Substitution by substitution: a minibinder for a glycolipid transfer protein domain

The target is a glycolipid transfer protein domain-containing protein from Ditrysia, possibly just one domain of it.

Target sequence: MLAEHANTNGKPTAAEGVLWLNRALLFFEIVFTQILSHLQANAPEVNMKKIFTVAYEGSVKKYHNWVTQQIFAFICKMSPSFPQVVKSFEMENDLSGFETKIESFQITLHLVRCKIDDFFRENNIIPEPKPDA

Starting minibinder: MKKIKKIIFIKFILKFIFRAAIPGPSDENIKFTIEMIDELLEEYPPDEGFEFIYEILSYAKNIYKEELERRKKQ

Folding the sequences together gives this model.
């Protein structure tokens, strides 16, 4: 498992695939965090398109080129509505249970991301390329 | 619309994220990542609360395996 966690001279070796996994998990963690925040605040609506956009901006957008970013924007136009998301979990008649379920998913997503971050730290792997920004 | 049943849109987003990234990692990076995913799946079985993360890790593993197969055809 400790293969060359290479230096950061533009080539994180064994860890690059894990870095992208971690970024994808962060996307979904942000999605669930945003849903929870809206439900807990009794927001009059839960706008999934905005939530997916916030999650994208907080996770992977900075690693995508402009063309890829435009493709994501197009995909977001086809975002499901919040009722459709709840229905996809088969909880359209149990919003309280849905909230509890999403909270548990957010917690376990965060737990696994922390395990991956621990792996990076224990192996001296820099989780992202270091621009001076 | 019933087309989004069983979080199909979430699976599509996951596939999009990885496919946009995939040309970067080497075959060794991908194989290592698959091994790490297997360890995570074993450590965190899909008990209460872990259903989603388990599913996402499983999908991520499959995406990486498909990419390795695609590279073998080149």
């Amino acid at each position: 498992m400790l293969a060359e966690h290479a230096n950061t001279n533009g080539k994180p070796t064994a860890a690059e695939g894990v870095l992208w996994l971690n970024r994808a998990l962060l996307f979904f963690e942000i999605v669930f965090t945003q849903i929870l925040s809206h439900l807990q605040a009794n927001a009059p609506e839960v706008n999934m398109k905005k939530i997916f956009t916030v999650a994208y901006e907080g996770s992977v957008k900075k690693y995508h080129n402009w063309v890829t970013q435009q493709i994501f924007a197009f995909i977001c136009k086809m975002s499901p509505s919040f009722p459709q998301v709840v229905k996809s979990f088969e909880m359209e008649n149990d919003l309280s249970g849905f909230e509890t379920k999403i909270e548990s998913f957010q917690i376990t997503l965060h737990l696994v991301r922390c395990k991956i971050d621990d792996f990076f730290r224990e192996n001296n792997i820099i989780p992202e390329p270091k621009p001076d920004a | 619309m019933k087309k989004i049943k069983k979080i199909i849109f979430i699976k599509f987003i996951l596939k999009f994220i990885f496919r946009a990234a995939i040309p970067g990692p080497s075959d060794e990076n991908i194989k290592f990542t698959i091994e790490m995913i297997d360890e995570l799946l074993e450590e965190y079985p899909p008990d209460e609360g872990f259903e989603f993360i388990y599913e996402i890790l499983s999908y991520a593993k499959n995406i990486y395996k498909e990419e390795l197969e695609r590279r073998k055809k080149q």

All structures and effects on binding described here are computed predictions, not measurements.

Q: What does I7Q/F32I/F52W do to the starting binder?

A: The modelled interface deteriorates, so the start remains the incumbent, the best design so far. On binder helix 3, Ile32 trades target Met1, Val18 and Phe119 for Ala14. On helix 4, Trp52 loses target Phe28 and Leu109. Binder position 7 makes no lasting contact either way, so lost hydrophobic packing is the likely cost.

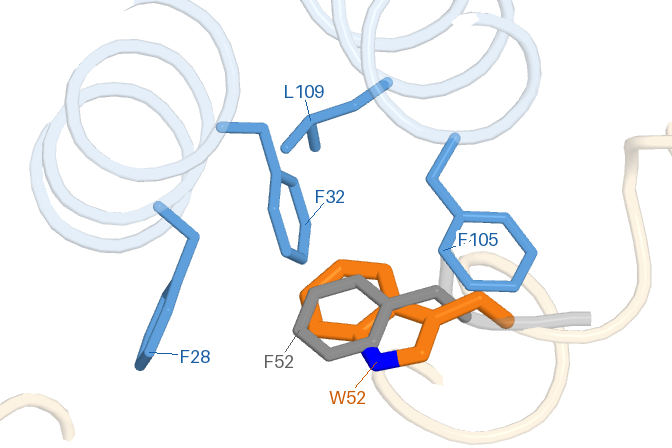
F52W with target Phe28, Phe32, Phe105 and Leu109, the old side chain gray, the new one orange and target residues blue. Each close-up shows one of several predicted models, with close polar atoms joined by dashes; only those that persist from model to model count as bonds in the text.

Q: How does F18E/A20R/N29H/Y44W fare?

A: The modelled interface deteriorates sharply. Phe18, on binder helix 2, lies against target Trp20, Leu21 and Ala24, which glutamate hardly reaches. A charge beside that greasy patch plausibly outweighs the hydrogen bonds that binder His29 gains to the target backbone.

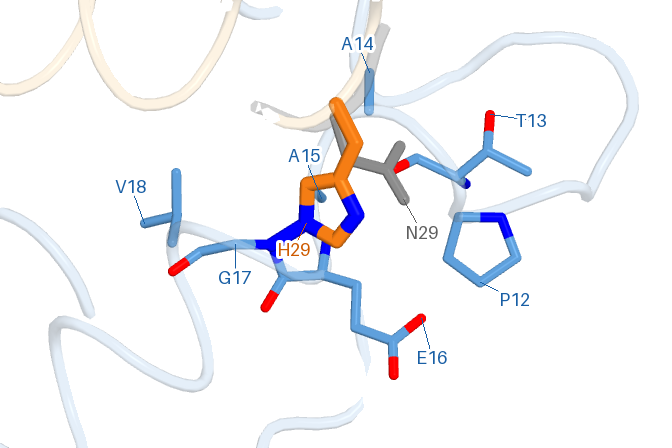
N29H beside the target stretch from Pro12 to Val18.

Q: What about N29E/Y44F/F52M?

A: The modelled interface holds steady. Glu29, on binder helix 3, hydrogen-bonds to the backbone of target Ala14, Ala15 and Glu16, though the like charge of Glu16 may offset the benefit. Binder Met52 exchanges target Phe28 and Leu109 for Phe89, and binder Phe44 adds target Lys115.

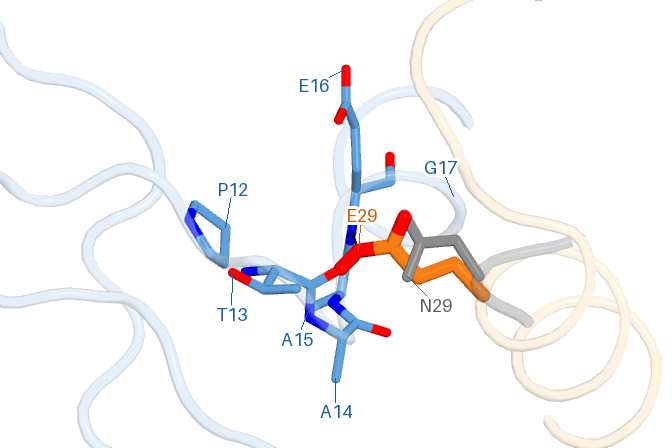
N29E with target Thr13, Ala14, Ala15 and Glu16.

Q: What comes of P25D/L40F/F52Q/Y64Q?

A: There is little net change in the modelled interface. Binder Asp25 and Gln64 give up packing around target Gly17, while the larger binder Phe40 adds target Lys115. Even polar glutamine at binder position 52 is tolerated in this mutant, despite leaving target Phe28, Phe32 and Leu109.

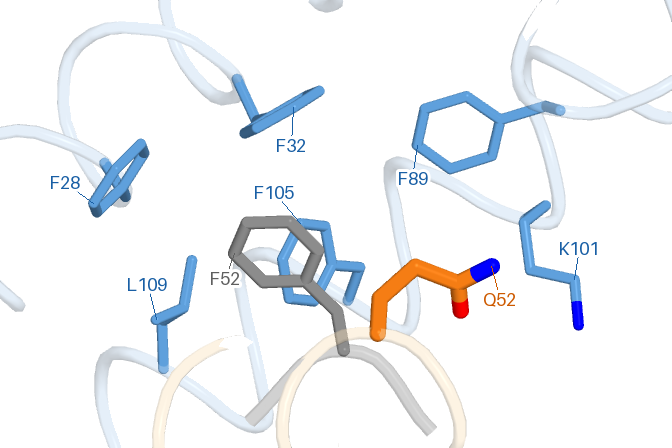
F52Q among target Phe28, Phe32, Phe89, Lys101, Phe105 and Leu109.

Q: And F9S/F16Y/E39T/I53F?

A: This mutant's modelled interface deteriorates greatly. On binder helix 2, Phe9 contacts target Phe52, Ile75, Met78, Ser79 and Pro80, and small, polar serine keeps none of them. Binder Tyr16 loses target Tyr56 and His64, while binder Phe53 loses target Leu25 and Leu109. Any of these losses could contribute.

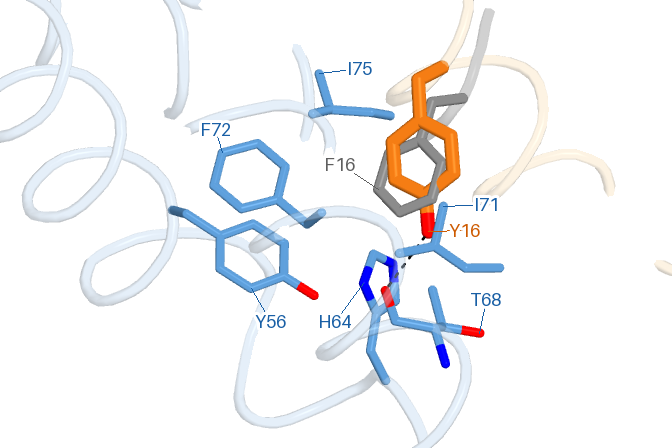
F16Y with target Tyr56, His64, Thr68, Ile71, Phe72 and Ile75.

Q: What happens with I10V/N29E/M36F/A60S?

A: The modelled interface improves, and this mutant becomes the incumbent. On binder helix 3, Phe36 keeps methionine's contacts with target Val18 and Phe119 and adds Leu2 and Ile116, suggesting that a ring covers this hydrophobic surface better. Binder Glu29 settles against target Thr13 and Ala14, while binder positions 10 and 60 keep much the same contacts. No single substitution can take the credit.

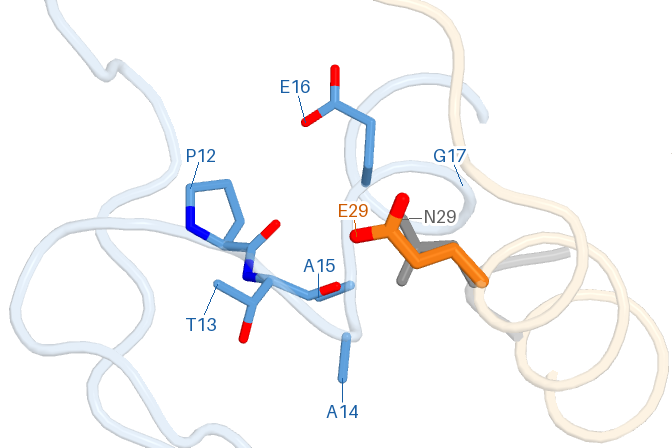
N29E next to target Pro12 through Gly17.

Q: With those four substitutions in place, what does P25M/E29D/I53V do?

A: The modelled interface improves again, and all three substitutions join the incumbent. Met25, in a binder loop, retains target Glu16 and Gly17 and reaches Trp20. The shorter binder Asp29 hydrogen-bonds to the backbone of target Ala14, Ala15 and Glu16. A target helix begins there, and its free backbone NH groups probably suit a carboxylate. Binder Val53 drops target Leu25 but keeps Leu109 and Val112.

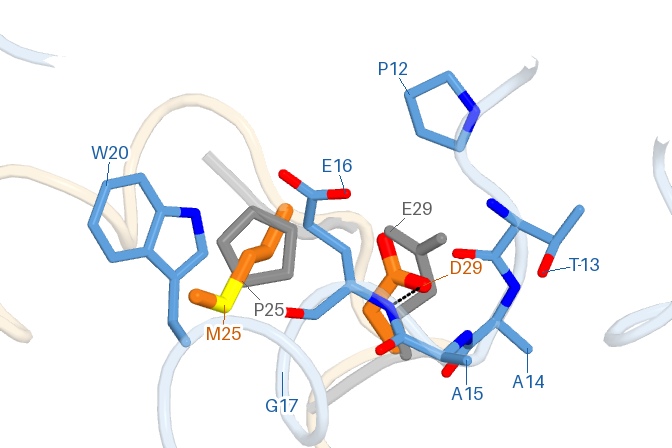
E29D and P25M with target Ala14, Ala15, Glu16, Gly17 and Trp20.

Q: How does F16L/F32Y/S60N/Y64N compare with this new incumbent?

A: The modelled interface is about the same. Binder Leu16 keeps all of phenylalanine's partners except target Tyr56, so an aliphatic side chain seems adequate here. Binder Asn64 loses the hydrogen bond to target Gly17, again without evident net cost.

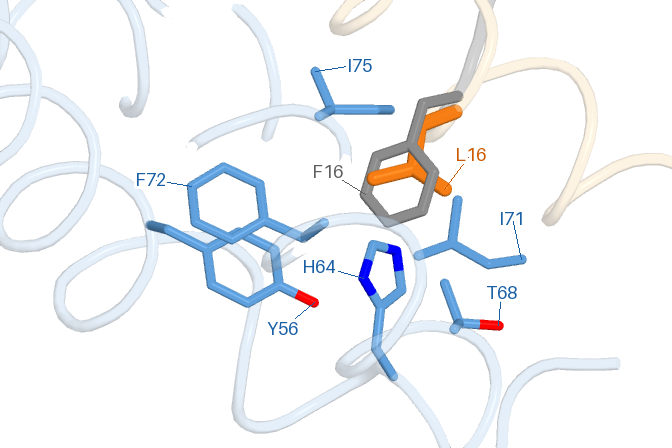
F16L facing target Tyr56, His64, Thr68, Ile71, Phe72 and Ile75.

Q: What is the effect of A20E/E48P/I56L?

A: It leaves the modelled interface roughly level. On binder helix 2, where alanine only grazes the target, Glu20 hydrogen-bonds to target Asn65 and Thr68. Such bonds may do little more than replace bonds to water, and binder Phe9 meanwhile loses target Ile75 and Met78.

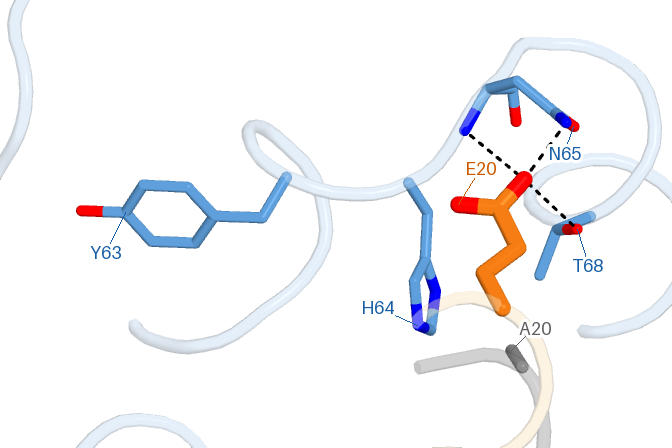
A20E near target Tyr63, His64, Asn65 and Thr68.

Q: Where does L14I/F18W/T33L/L40Y lead?

A: The modelled interface deteriorates. On binder helix 3, Leu33 gains target Leu21 but lacks threonine's hydrogen bond to the backbone of target Val18. Binder Ile14 and Trp18 keep their partners and Tyr40 adds some, so the missing hydroxyl is one suspect, along with contacts lost by binder Met25 and Asp29.

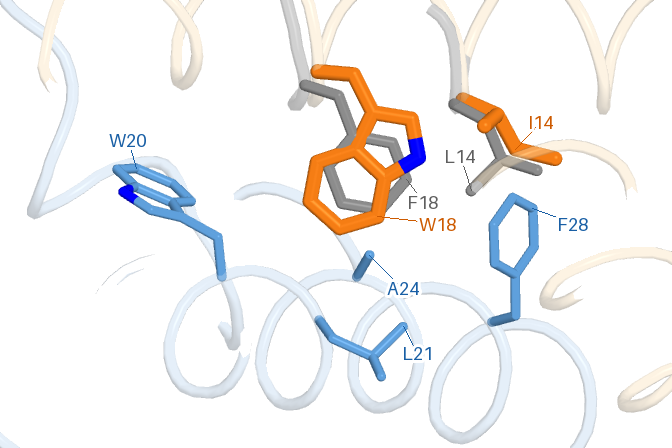
F18W and L14I with target Trp20, Leu21, Ala24 and Phe28.

Q: How about L14F/I17N/I37V/F52V?

A: Here the modelled interface deteriorates severely. Binder Asn17 loses isoleucine's packing against target Ala24, the shorter binder Val37 scarcely reaches target Leu21, and binder Val52 leaves target Phe28 and Leu109. Since other mutants tolerate that last loss, positions 17 and 37 are the likelier causes.

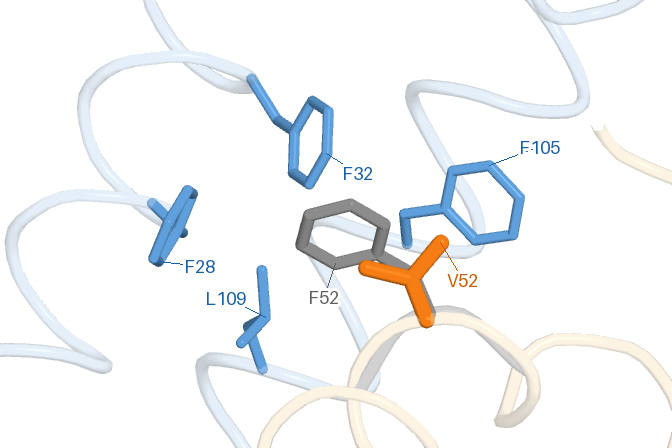
F52V with target Phe28, Phe32, Phe105 and Leu109.

Q: What does F18L/A20E/F52M bring?

A: The modelled interface is essentially unchanged. Binder Leu18 holds only target Trp20, Met52 again shifts toward target Phe89, and Glu20 hydrogen-bonds to target Thr68. Leucine, unlike the earlier glutamate, keeps position 18 nonpolar, which may be why it is tolerated.

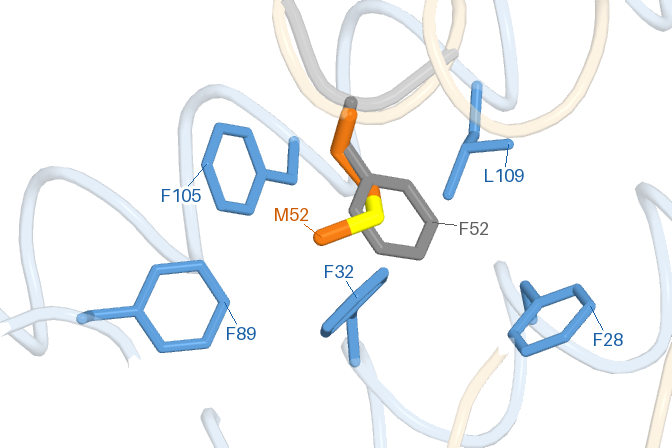
F52M among target Phe28, Phe32, Phe89, Phe105 and Leu109.

Q: And E28Q/Y44F/E48M?

A: The modelled interface neither improves nor deteriorates appreciably. Binder positions 28 and 48 only skim the target, before and after. In a binder loop, Phe44 keeps target Val112 and adds Lys115, suggesting that the tyrosine hydroxyl is dispensable.

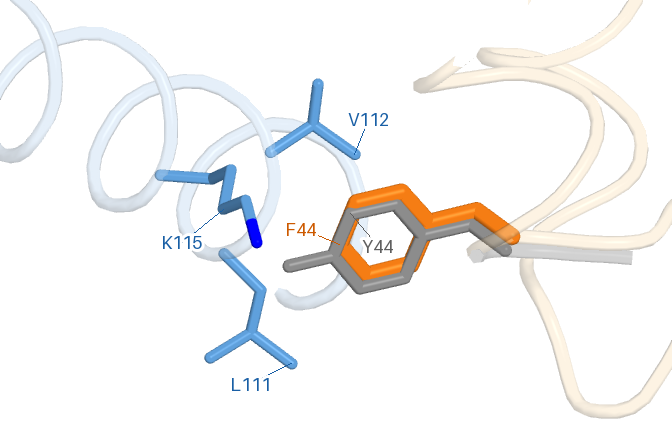
Y44F beside target Leu111, Val112 and Lys115.

Q: How does F18L/M25L/I56L turn out?

A: Once more the modelled interface holds level. Binder Leu25 stays on target Glu16 and Gly17 but misses Trp20, which binder Leu18 still touches. Binder Leu56 keeps target Leu25 and Phe28. All three substitutions preserve hydrophobic character, perhaps softening the lost contacts.

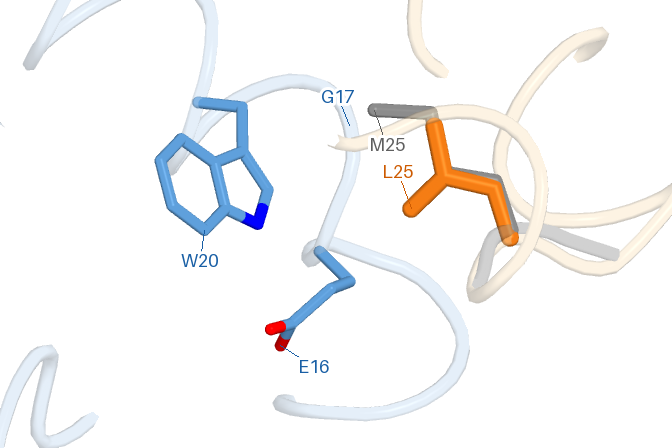
M25L with target Glu16, Gly17 and Trp20.

Q: What follows from F9V/L40V/I56L/L57H?

A: The modelled interface deteriorates. Binder Val9 appears too short for the target patch around Ile75 and Met78, and binder Val40 loses target Ile116. Binder His57 still contacts target Leu21, but is more polar than leucine. A new salt bridge from binder Lys3 to target Glu90 does not make up the difference.

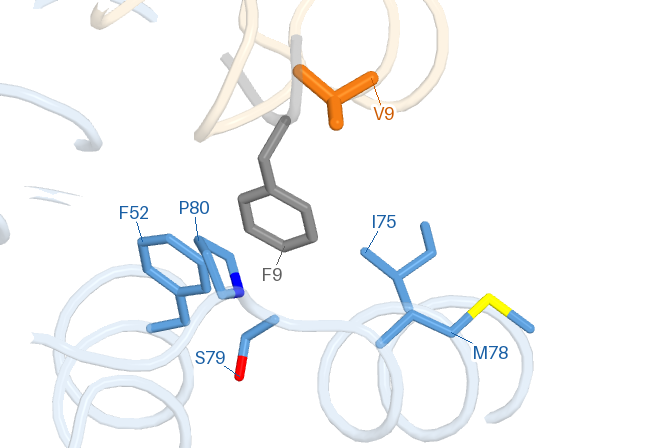
F9V with target Phe52, Ile75, Met78, Ser79 and Pro80.

Q: What about F9K/M25F/T33W?

A: Against the incumbent, the modelled interface deteriorates. Binder Lys9 retains only target Met78. Binder Trp33 loses target Val18 and bonds to the backbone of Ala14 instead, while binder Phe25 keeps methionine's partners. Charge at position 9 and bulk at 33 are both plausible causes.

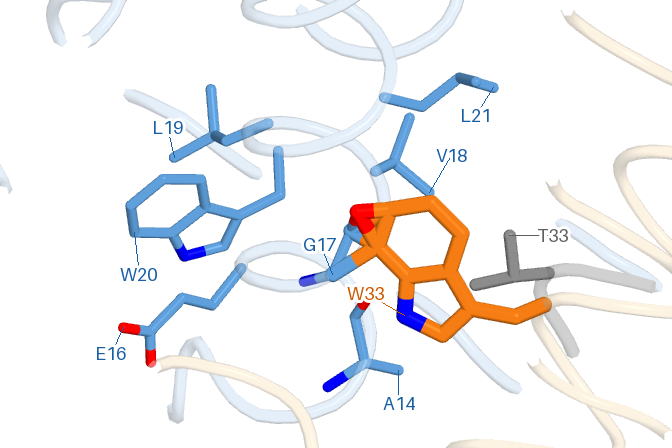
T33W near target Ala14, Gly17, Val18 and Leu21.

Q: How does K6Y/T33R/I37T fare?

A: The modelled interface deteriorates markedly. Binder Arg33 loses the hydrogen bond to target Val18, Thr37 hardly meets target Leu21, and binder Met25 comes away from its partners. Tyr6, on binder helix 1, gains target Val85, Ser88 and Phe89, apparently too little to offset the disruption along helix 3.

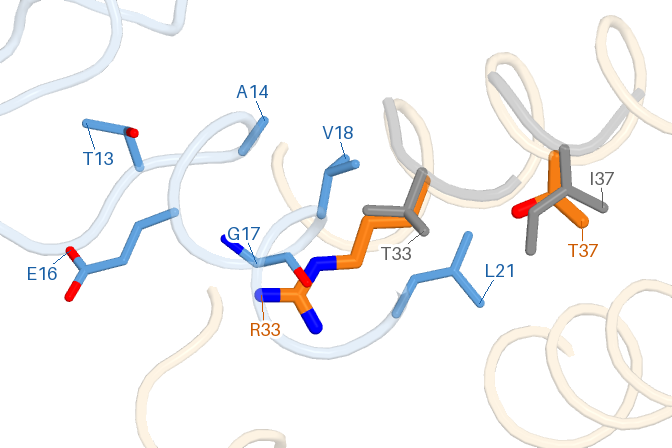
T33R and I37T with target Gly17, Val18 and Leu21.

Q: What happens with F36E/G49A/L57R?

A: The modelled interface deteriorates steeply, and the binder sits differently on the target. Binder Glu36 abandons target Val18, Ile116 and Phe119 for a salt bridge with Lys77. Binder Arg57 moves from target Leu21 to Phe74, and binder position 49 loses its backbone hydrogen bond to target Thr108. Two new charges probably make the original hydrophobic face costly to bury.

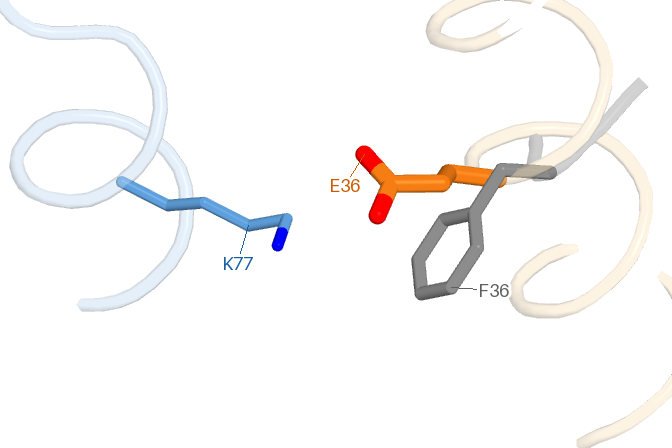
F36E with target Lys77, the old binder laid onto the new pose.

Q: What does K3R/F12A/E28G do?

A: The modelled interface stays about even. Arg3, on binder helix 1, forms a salt bridge with target Glu90, while binder Ala12 loses target Met78 and Gly28 makes no lasting contact. The gain and losses may cancel, or each may matter little.

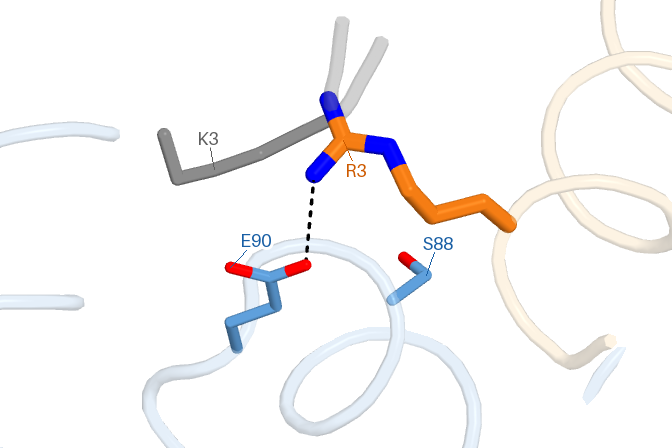
K3R with target Ser88 and Glu90, the old binder laid onto the new pose.

The best design overall is the seventh mutant, which carries I10V/P25M/N29D/M36F/I53V/A60S relative to the start. Its modelled interface is greatly improved and is predicted with confidence.

Final sequence: MKKIKKIIFVKFILKFIFRAAIPGMSDEDIKFTIEFIDELLEEYPPDEGFEFVYEILSYSKNIYKEELERRKKQ

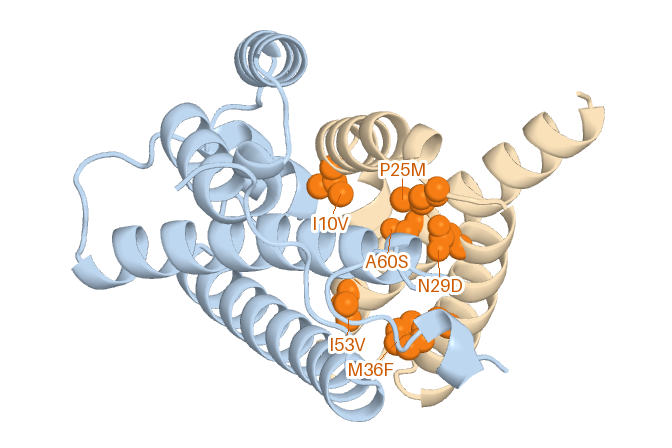
The whole final complex, target pale blue and binder pale orange, with side chains that differ from the start as orange spheres.

The predictions favor a broad hydrophobic face on binder helices 2, 3 and 4, although every mutant combines substitutions, so individual roles are inferred. Binder Phe9 covers the target patch around Ile75 and Met78, and all mutants replacing it deteriorate. Binder Ile17 meets target Ala24, binder Ile37 and Leu57 meet target Leu21, and binder Phe36 spans target Val18, Ile116 and Phe119. Phenylalanine or leucine serves at binder positions 16 and 18, and valine or isoleucine at 53.

Near the start of the target helix at Glu16, the predictions favor short polar side chains that bond to backbone, namely binder Asp29 and Thr33, with a hydrophobic residue such as Met25 alongside. Binder positions 52 and 64 appear more forgiving.

The predictions argue against shrinking binder positions 9 and 37, enlarging 33, or placing polar or charged groups at 9, 17, 18, 36 and 57. Extra hydrogen bonds from position 20 or a salt bridge from position 3 bring no clear predicted gain in binding.